The STAS domain-containing protein posed a familiar chemical problem: its binding site mixed nonpolar side chains with charged ones. A binder had to cover the nonpolar surface without stripping water from charges and leaving them unpaired.

Target sequence: MTTTEVQRCGSTFLIGVSGELDAAAAPVLQQALDQVTVQERVLMIDVHGVVFMDSAGLLLLLDLHRRAECLGLRVLVVGWQPQPQRLMAQVAGMPGGGSSTGDRFALAGFRRLIEERARRESFADFGDVLPHL

Starting minibinder, 69 residues: MSEKEARKKYVKILKIYLKEYKEFKKYLKKVLKKAIKNNAPKEHIEALKYFIKMLERDIKFFKEEIKKD

This is the structural model for those sequences.
């Protein structure tokens, strides 16, 4: 069961996500995103309440991030718990997936997955997961 | 919730994540240094540099948000 809590502060829209993040979360995440207006410039998604996430939940979160970027928002996802971190490290192919060291790469793993997904949808470029500098 | 209470709660969240991100950046800088010393592939070194840059961007955002009135 996934729940969301939304709040605003200045130009930041904050979505607090709690519970198990799986395929059933799609409508509640959409309802939260639908509340964003033209007044917000930043979307912060706080996942500190998510103790379990499966592959479907990860895809929903990646989709939420992409849709928010299409709306012109700067998006941050914060508060990763250990199990979601392990899942992202494994899916992203990051070093140390399933180890205590690998748990520290969650932010890098999530950003790698965002970039890989955008690359596949945009063109036939190859396995480079980073934008060139 | 009043505007003042919402701001206070938001700043508390920002301070927690600012501290976390600073510690993670310090860790990734150590990983990068070791990767360079060990002649890791250029792609891995550039990925680490990119992720450190992204942490620096997020740290800057947290600091700026905390300082807003």
């Amino acid at each position: 069961m996934t729940t969301t809590e939304v709040q605003r502060c200045g130009s930041t829209f904050l979505i607090g996500v709690s519970g198990e993040l799986d395929a059933a979360a799609a409508p509640v995440l959409q309802q939260a995103l639908d509340q964003v207006t033209v007044q917000e410039r930043v979307l912060m998604i706080d996942v500190h309440g998510v103790v379990f996430m499966d592959s479907a939940g990860l895809l929903l979160l990646l989709d939420l991030h992409r849709r928010a970027e299409c709306l012109g928002l700067r998006v941050l996802v914060v508060g990763w718990q250990p199990q979601p971190q392990r899942l992202m490290a494994q899916v992203a192919g990051m070093p140390g997936g399933g180890s205590s060291t690998g748990d520290r790469f969650a932010l890098a793993g999530f950003r790698r997955l965002i970039e890989e997904r955008a690359r596949r949808e945009s063109f036939a470029d190859f396995g480079d997961v980073l934008p060139h500098l | 919730m009043s505007e003042k209470e919402a701001r206070k709660k938001y700043v508390k969240i920002l301070k927690i994540y600012l501290k976390e991100y600073k510690e993670f950046k310090k860790y990734l800088k150590k990983v990068l240094k070791k990767a360079i010393k060990n002649n890791a592939p250029k792609e891995h070194i550039e990925a680490l540099k990119y992720f450190i840059k992204m942490l620096e961007r997020d740290i800057k955002f947290f600091k700026e948000e905390i300082k807003k009135d």

All structures and binding changes described here were computed, and none was observed in an experiment.

The binder presented two helices. Helix 1 ran from the target's strand residues Cys9 and Thr12, past Asp46, to Phe105 and Leu107. Helix 2 met the target's Val42, Arg74 and Leu76, along with a helix bearing Arg111 and Arg112. Each variant carried several binder edits and was compared with the template, the best design up to that point.

## Variant 1: three aromatics

The Y27R, Y50K, F51D variant was predicted to bind far more tightly than the starting design. On helix 2, Phe51 had lain against the target's Met94, Ala108 and Arg112; Asp51 kept the Ala108 contact and formed a salt bridge with Arg112. Lys50 turned a hydrogen bond to the target's Glu115 into a salt bridge. On helix 1, Arg27 exchanged packing against the target's Thr101 and Arg104 for a salt bridge with Asp103.

Complementary charges apparently suited this polar region better than rings did, although no single edit could be credited. This variant became the template.

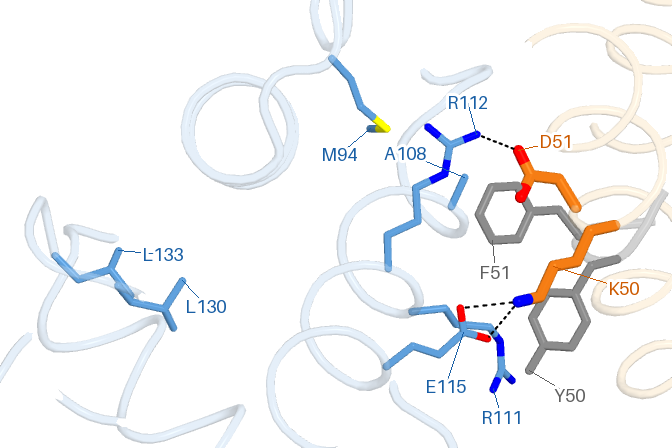
F51D and Y50K near the target's Ala108, Arg112 and Glu115, with old side chains gray, new ones orange and target residues blue. Only one of the repeated predictions is pictured each time, with dashes for its possible hydrogen bonds; some don't hold up in repeat predictions, and the text doesn't count them.

## Variant 2: an isoleucine and three tyrosines

R7I, F24Y, F62Y and E65Y probably left the binder holding the target far less tightly. No reliable pose emerged. In the template, Arg7 had touched the target's Cys9, Phe24 had covered Asp103 through Phe105 and Leu107, and Phe62 had rested on Leu76, while Glu65 only grazed Thr12. Hydroxyls added to the two packed rings may have lacked partners.

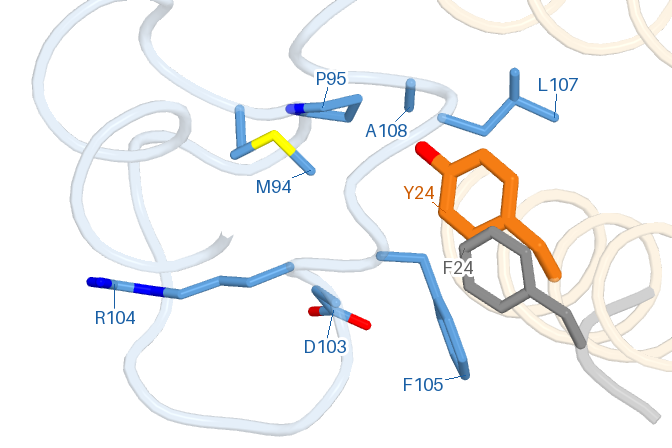
F24Y beside the target's Asp103, Arg104, Phe105 and Leu107.

## Variant 3: positions 6, 58 and 62

Given A6L, D58W and F62L, the binder was expected to bind much worse. Its placement became uncertain. Ala6 had scarcely met the target, but Asp58 had paired with the target's Arg74 and, like Phe62, packed against Leu76. A bulky indole beside a shrunken neighbor plausibly disturbed the fit over that leucine.

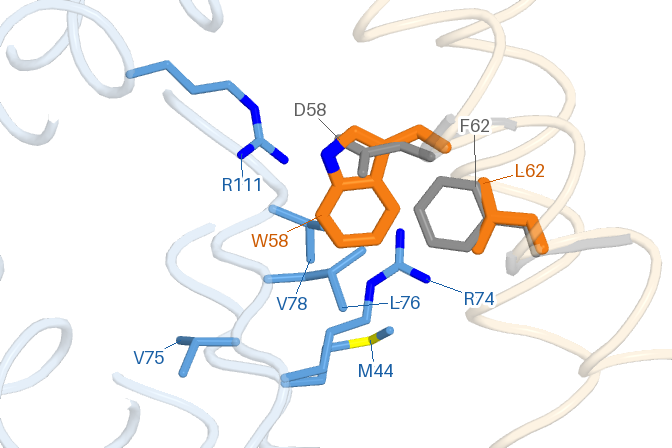
D58W and F62L, overlaid on the template's pose, near the target's Arg74 and Leu76.

## Variant 4: ring exchanges

The computed effect of Y21F, F24W and F61Y was a large impairment. Phe21 kept the contact with the target's Leu107 and added Val78. Tyr61 retained the target's Val42, Arg74 and Leu76 and gained a hydrogen bond to Thr12. Only Trp24 lost partners, the target's Asp103 and Phe105. These contacts did not explain so large a decline.

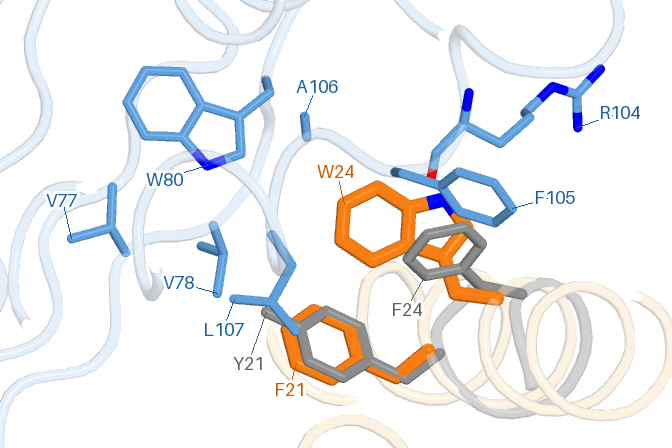
F24W and Y21F near the target's Val78, Arg104, Phe105 and Leu107.

## Variant 5: positions 10, 24 and 57

The Y10F, F24E, R57N variant and the template were predicted to bind about equally. Phe10 stayed against the target's Cys9 and Thr12 but lost the Thr12 hydrogen bond and the Leu14 contact. Glu24 replaced part of the ring's packing with a salt bridge to the target's Arg104. Asn57 removed a positive charge near the target's Arg74 and made a backbone hydrogen bond to it, while the binder's Arg27 lost its salt bridge. Gains and losses may have canceled, and the template was kept.

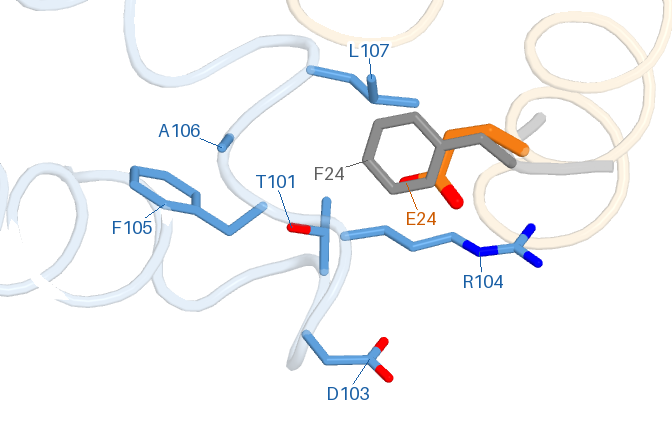
F24E beside the target's Asp103, Arg104 and Leu107.

## Variant 6: positions 17, 27, 31 and 57

Y17F, R27F, V31L and R57K probably weakened binding greatly. The model could not place this variant with confidence. Tyr17 had packed against the target's Val78 and Gly79 and hydrogen-bonded to Asp46, a bond that a phenylalanine ring cannot make. Phe27 likewise could not pair with the target's Asp103. The edits at Val31 and Arg57, near the target's Arg104 and Arg74 respectively, were chemically milder.

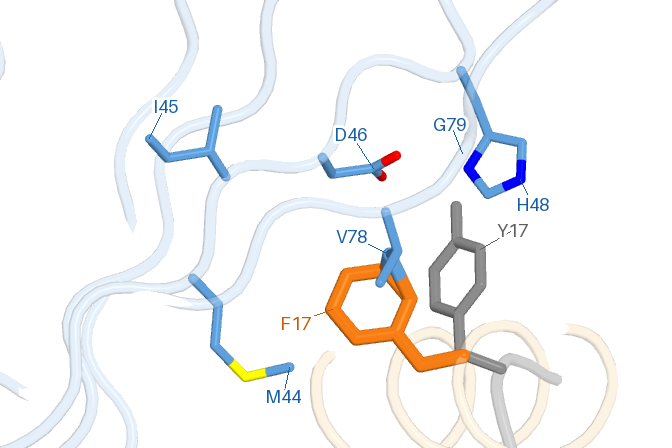
Y17F beside the target's Asp46, Val78 and Gly79.

## Variant 7: along helix 1

With Y10F, F24E and L28T, the binder was expected to bind much as before. Phe10 again lacked the hydrogen bond to the target's Thr12, and Glu24 again paired with Arg104, which Thr28 no longer touched. The binder's Leu14 and Tyr17 gained contact with the target's Met44. Its Arg27 and Asp51 both lost their salt bridges, suggesting that neither pairing was indispensable. The template stood.

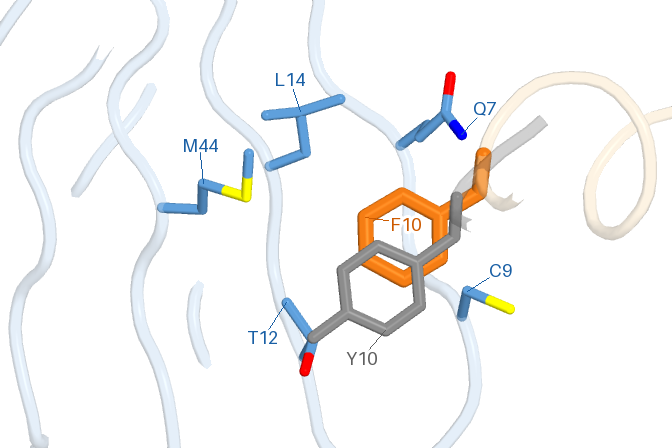
Y10F near the target's Cys9, Thr12, Leu14 and Met44.

## Variant 8: changes in size

Y10W, E20W, M54S and L55F amounted to a large predicted impairment. No dependable complex was obtained. Tyr10 had fitted against the target's Cys9, Thr12 and Leu14, Met54 against Arg111, and Leu55 against Leu107; Glu20 had no regular partner. Larger rings at 10 and 55 may have crowded the interface, while serine offered little of methionine's packing surface.

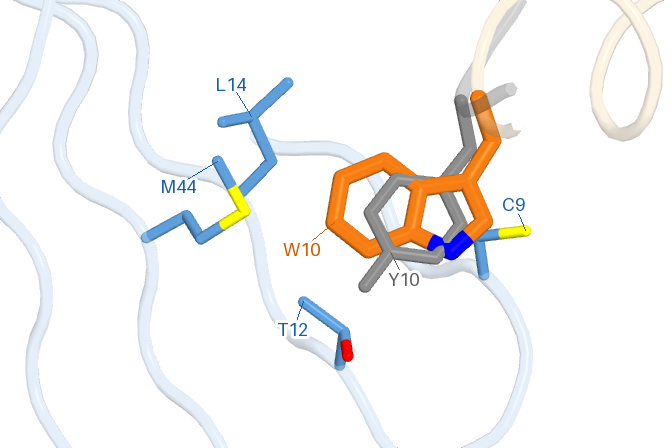
Y10W near the target's Cys9, Thr12 and Leu14.

## Variant 9: positions 10, 23, 24 and 57

Against the template, the Y10F, E23K, F24E, R57N variant was modelled as binding about the same. It differed from variant 5 only by Lys23, which made no steady contact, so E23K appeared neutral in this setting. Phe10 lay against the target's Cys9, Thr12 and Met44, and Asn57 only brushed Arg74. Glu24 now touched the target's Phe105 without bridging to Arg104, a sign that its pairing was loosely defined. The edits were not retained.

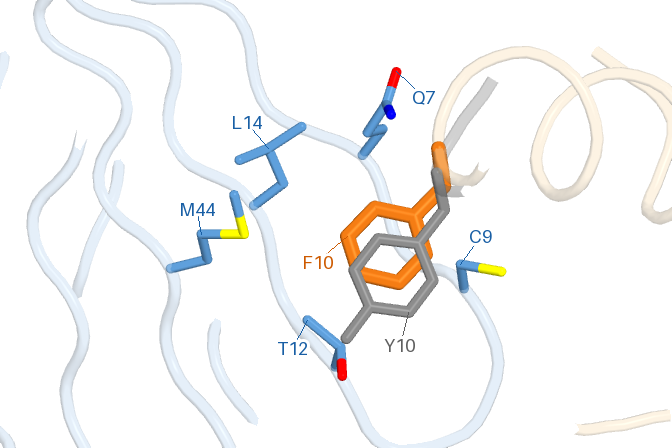
Y10F beside the target's Cys9, Thr12 and Met44.

## Variant 10: positions 21, 23, 47 and 59

Y21H, E23K, A47D and I59M probably left the binder holding the target more tightly. His21 gave up tyrosine's packing against the target's Leu107, which the binder's Met54 now reached. Positions 23 and 59 had no steady target contact before or after. Asp47 lay at the fringe of the target's Arg111 and Arg112, and the binder's Asp51 switched its salt bridge from Arg112 to Arg111.

A second carboxylate near these arginines may have helped through longer-range attraction, but direct contacts did not account for the gain. All four edits entered the new template.

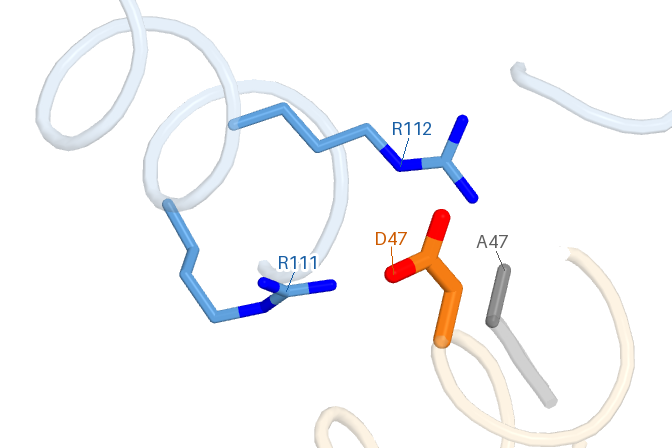
A47D near the target's Arg111 and Arg112.

## Variant 11: the margins

Once given K9G, L14V and D47L, the binder was expected to bind far worse. Its pose was unresolved, although the original residues had only skimmed the target: Lys9 at Gln7, Leu14 at Met44, and Asp47 at Arg111 and Arg112. Glycine and β-branched valine both favor helices less than the residues they replaced, so helix 1 may have suffered. Leu47 also removed a negative charge near the arginines.

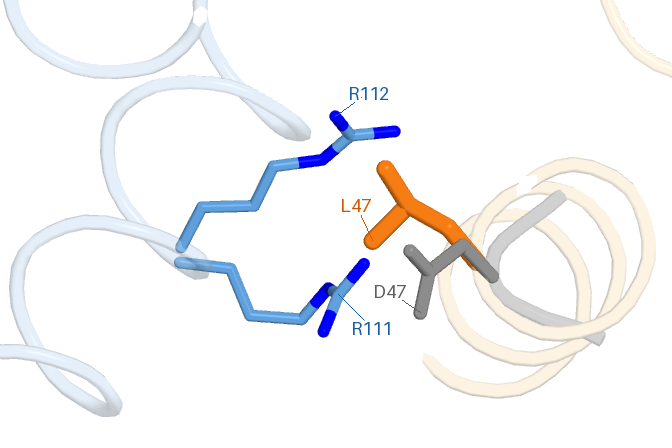
D47L, overlaid on the template's pose, near the target's Arg111 and Arg112.

## Variant 12: positions 6, 10, 47 and 58

The predicted result of A6I, Y10F, D47E and D58Q was a severe impairment. No trustworthy pose was found. Y10F, which removed the hydroxyl bonded to the target's Thr12, had been tolerated on the earlier template, so suspicion fell more on its companions. Gln58 could not form a salt bridge with the target's Arg74, and the marginal positions 6 and 47 both grew larger.

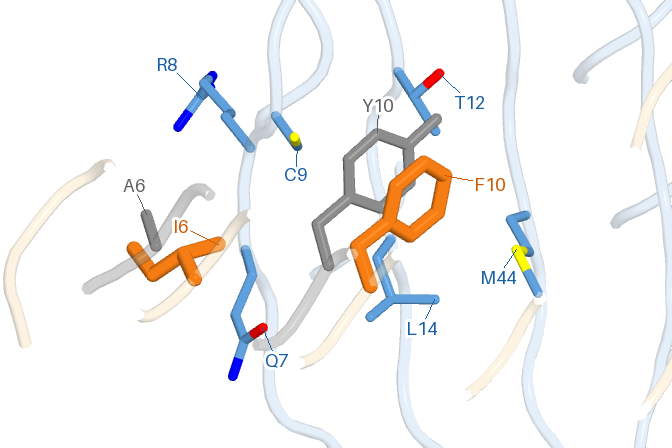
Y10F and A6I near the target's Arg8, Cys9 and Thr12.

## Variant 13: positions 6, 51, 61 and 65

The A6S, D51E, F61H, E65D variant was computed to bind far more weakly than the template. It had no well-defined pose. Phe61 had spanned the target's Val42, Arg74 and Leu76, a surface probably less suited to a smaller, polar imidazole. Glu51 lengthened the side chain that had touched the target's Ala108 and paired with Arg111. Positions 6 and 65 were peripheral.

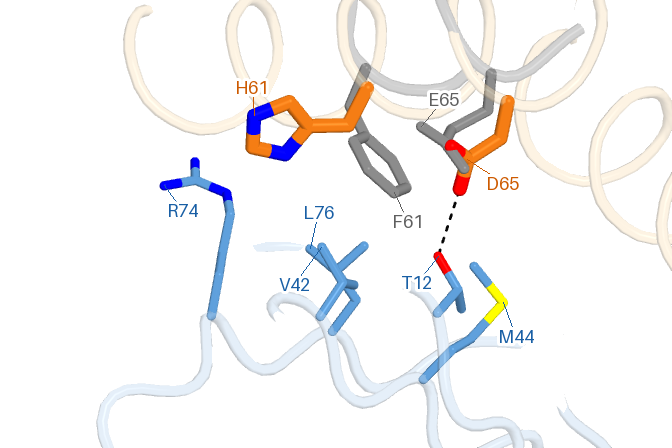
F61H and E65D near the target's Thr12, Val42, Arg74 and Leu76.

## Variant 14: branched side chains and a tyrosine

A6T, Y10I, M54V and F61Y probably loosened binding a great deal. The binder's position could not be established. Three β-branched residues had entered the helices. Ile10 lacked the ring and hydroxyl that had met the target's Cys9 and Thr12, and Val54 may have been too short to reach Leu107. F61Y, over the target's Val42 and Leu76, was shared with variant 4 but isolated in neither.

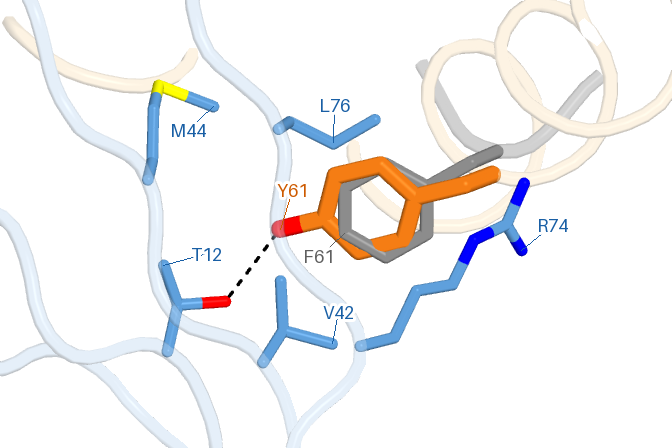
F61Y beside the target's Thr12, Val42, Arg74 and Leu76.

## Variant 15: positions 7, 17, 27 and 62

Carrying R7I, Y17N, R27E and F62M, the binder was expected to bind much worse. Ile7 preserved the contact with the target's Cys9, and Glu27 merely grazed Thr101. Asn17 touched the target's Val78 and hydrogen-bonded to the Gly79 backbone but lost Asp46. Met62 gave up the ring's packing against the target's Met44 and Leu76, and the binder's Asp51 lost its salt bridge. Reduced coverage of the target's strands was a plausible cause.

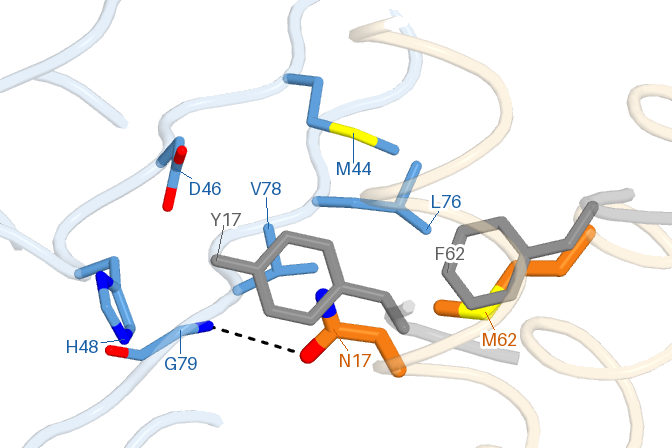
Y17N and F62M near the target's Met44, Asp46, Leu76 and Gly79.

## Variant 16: positions 14, 57 and 61

L14Y, R57Y and F61D brought a large computed impairment. The complex could not be modelled reliably. Asp61 put a charge where a ring had covered the target's Val42 and Leu76, and desolvating it would probably be costly even with Arg74 nearby. The tyrosines added rings where Leu14 had grazed the target's Met44 and Arg57 had made a backbone hydrogen bond to Arg74.

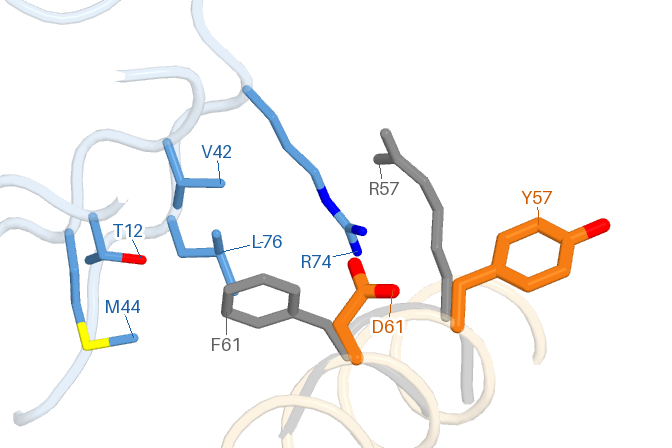
F61D and R57Y, overlaid on the template's pose, near the target's Val42, Arg74 and Leu76.

## Variant 17: positions 17, 50 and 57

Beside the template, the Y17K, K50Q, R57H variant was predicted to bind far more weakly. No convincing pose resulted. Lysine could in principle pair with the target's Asp46, but it lacked the flat face that Tyr17 had laid on Val78 and Gly79. Removing positive charge at 50 and 57, near the target's Arg111 and Arg74, did not rescue the combination.

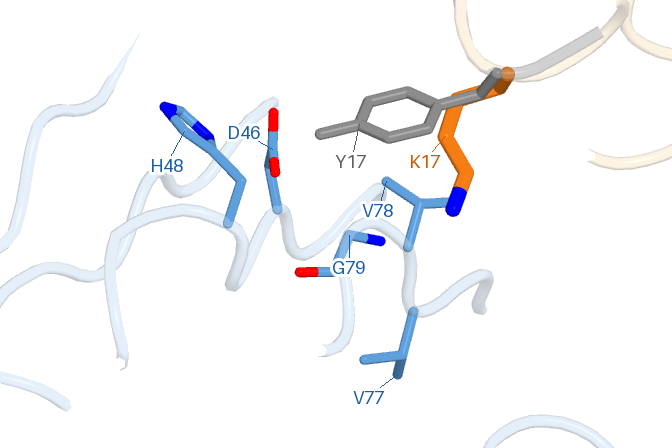
Y17K, overlaid on the template's pose, near the target's Asp46, Val78 and Gly79.

## Variant 18: positions 20, 58 and 61

E20L, D58G and F61W probably left the binder with a much weaker hold. Its orientation remained uncertain. Glu20 had made no steady contact. Gly58 removed the side chain that had met the target's Arg74 and Leu76 and may have destabilized helix 2. Trp61 may also have been too large for the space over the target's Val42 and Leu76.

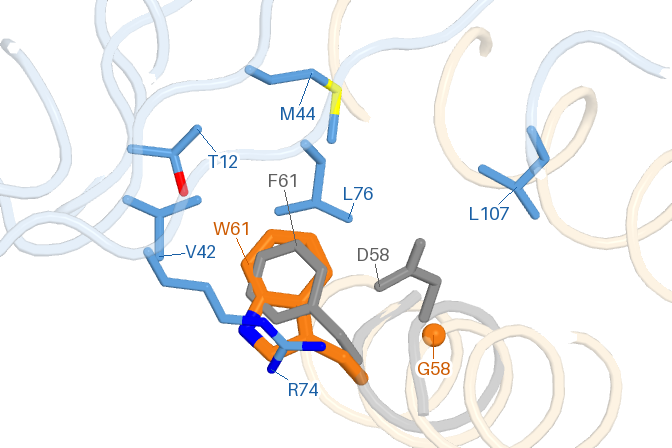
F61W and D58G, overlaid on the template's pose, near the target's Val42, Arg74 and Leu76.

## Variant 19: positions 28, 58 and 63

Given L28T, D58H and K63E, the binder was expected to bind about as well as the template. His58 lost the salt bridge with the target's Arg74 but still packed against Leu76. Thr28 gained contact with the target's Arg104, and position 63 remained without a partner. The salt bridge thus appeared dispensable here, so its loss alone was a doubtful explanation for variants 3, 12 and 18. The template was kept.

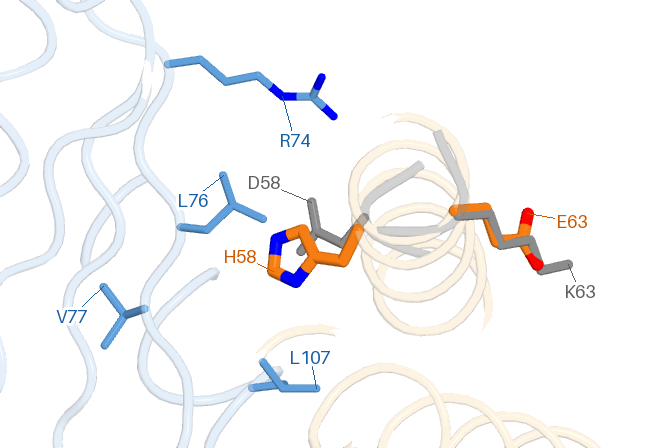
D58H and K63E, with the target's Arg74 and Leu76.

## What the predictions favored

The best design was variant 10, which carried Y21H, E23K, Y27R, A47D, Y50K, F51D and I59M. It had a confidently modelled interface and was predicted to bind far better than the starting design.

Final sequence: MSEKEARKKYVKILKIYLKEHKKFKKRLKKVLKKAIKNNAPKEHIEDLKKDIKMLERDMKFFKEEIKKD

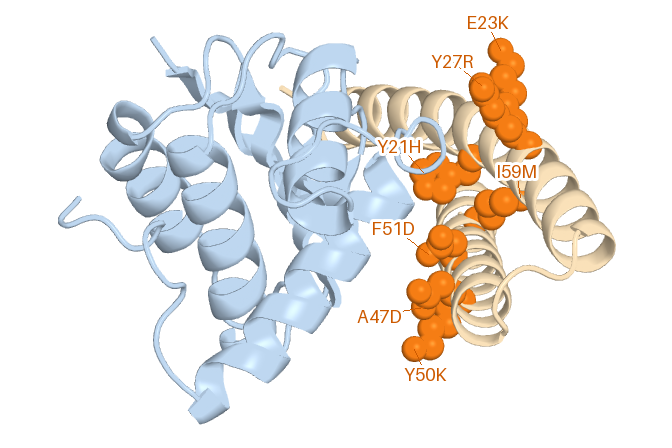
The final complex, with the target pale blue, the binder pale orange and side chains that differ from the start shown as orange spheres.

The predictions favored aromatic coverage of the target's strands: binder Tyr17 over Val78 and Gly79, hydrogen-bonded to Asp46; Phe61 over Val42, Arg74 and Leu76; and Phe62 over Met44 and Leu76. Every variant that altered one of these rings fared far worse, although always with other edits present. Binder position 10 accepted tyrosine or, on the earlier template, phenylalanine against Cys9 and Thr12. The binder's Met54 and Leu55 supplied nonpolar packing against Leu107.

Near the target's Arg111 and Arg112, the favored designs carried aspartate at binder position 51 and then also at 47, with lysine at 50. Individual salt bridges shifted or vanished without evident penalty, and position 58 accepted aspartate or histidine, both packed against the target's Leu76. The changes to avoid, by these predictions, were resizing or adding polarity to the rings at 17, 61 and 62, removing the Tyr17 hydroxyl, shortening Met54 and putting glycine into either helix.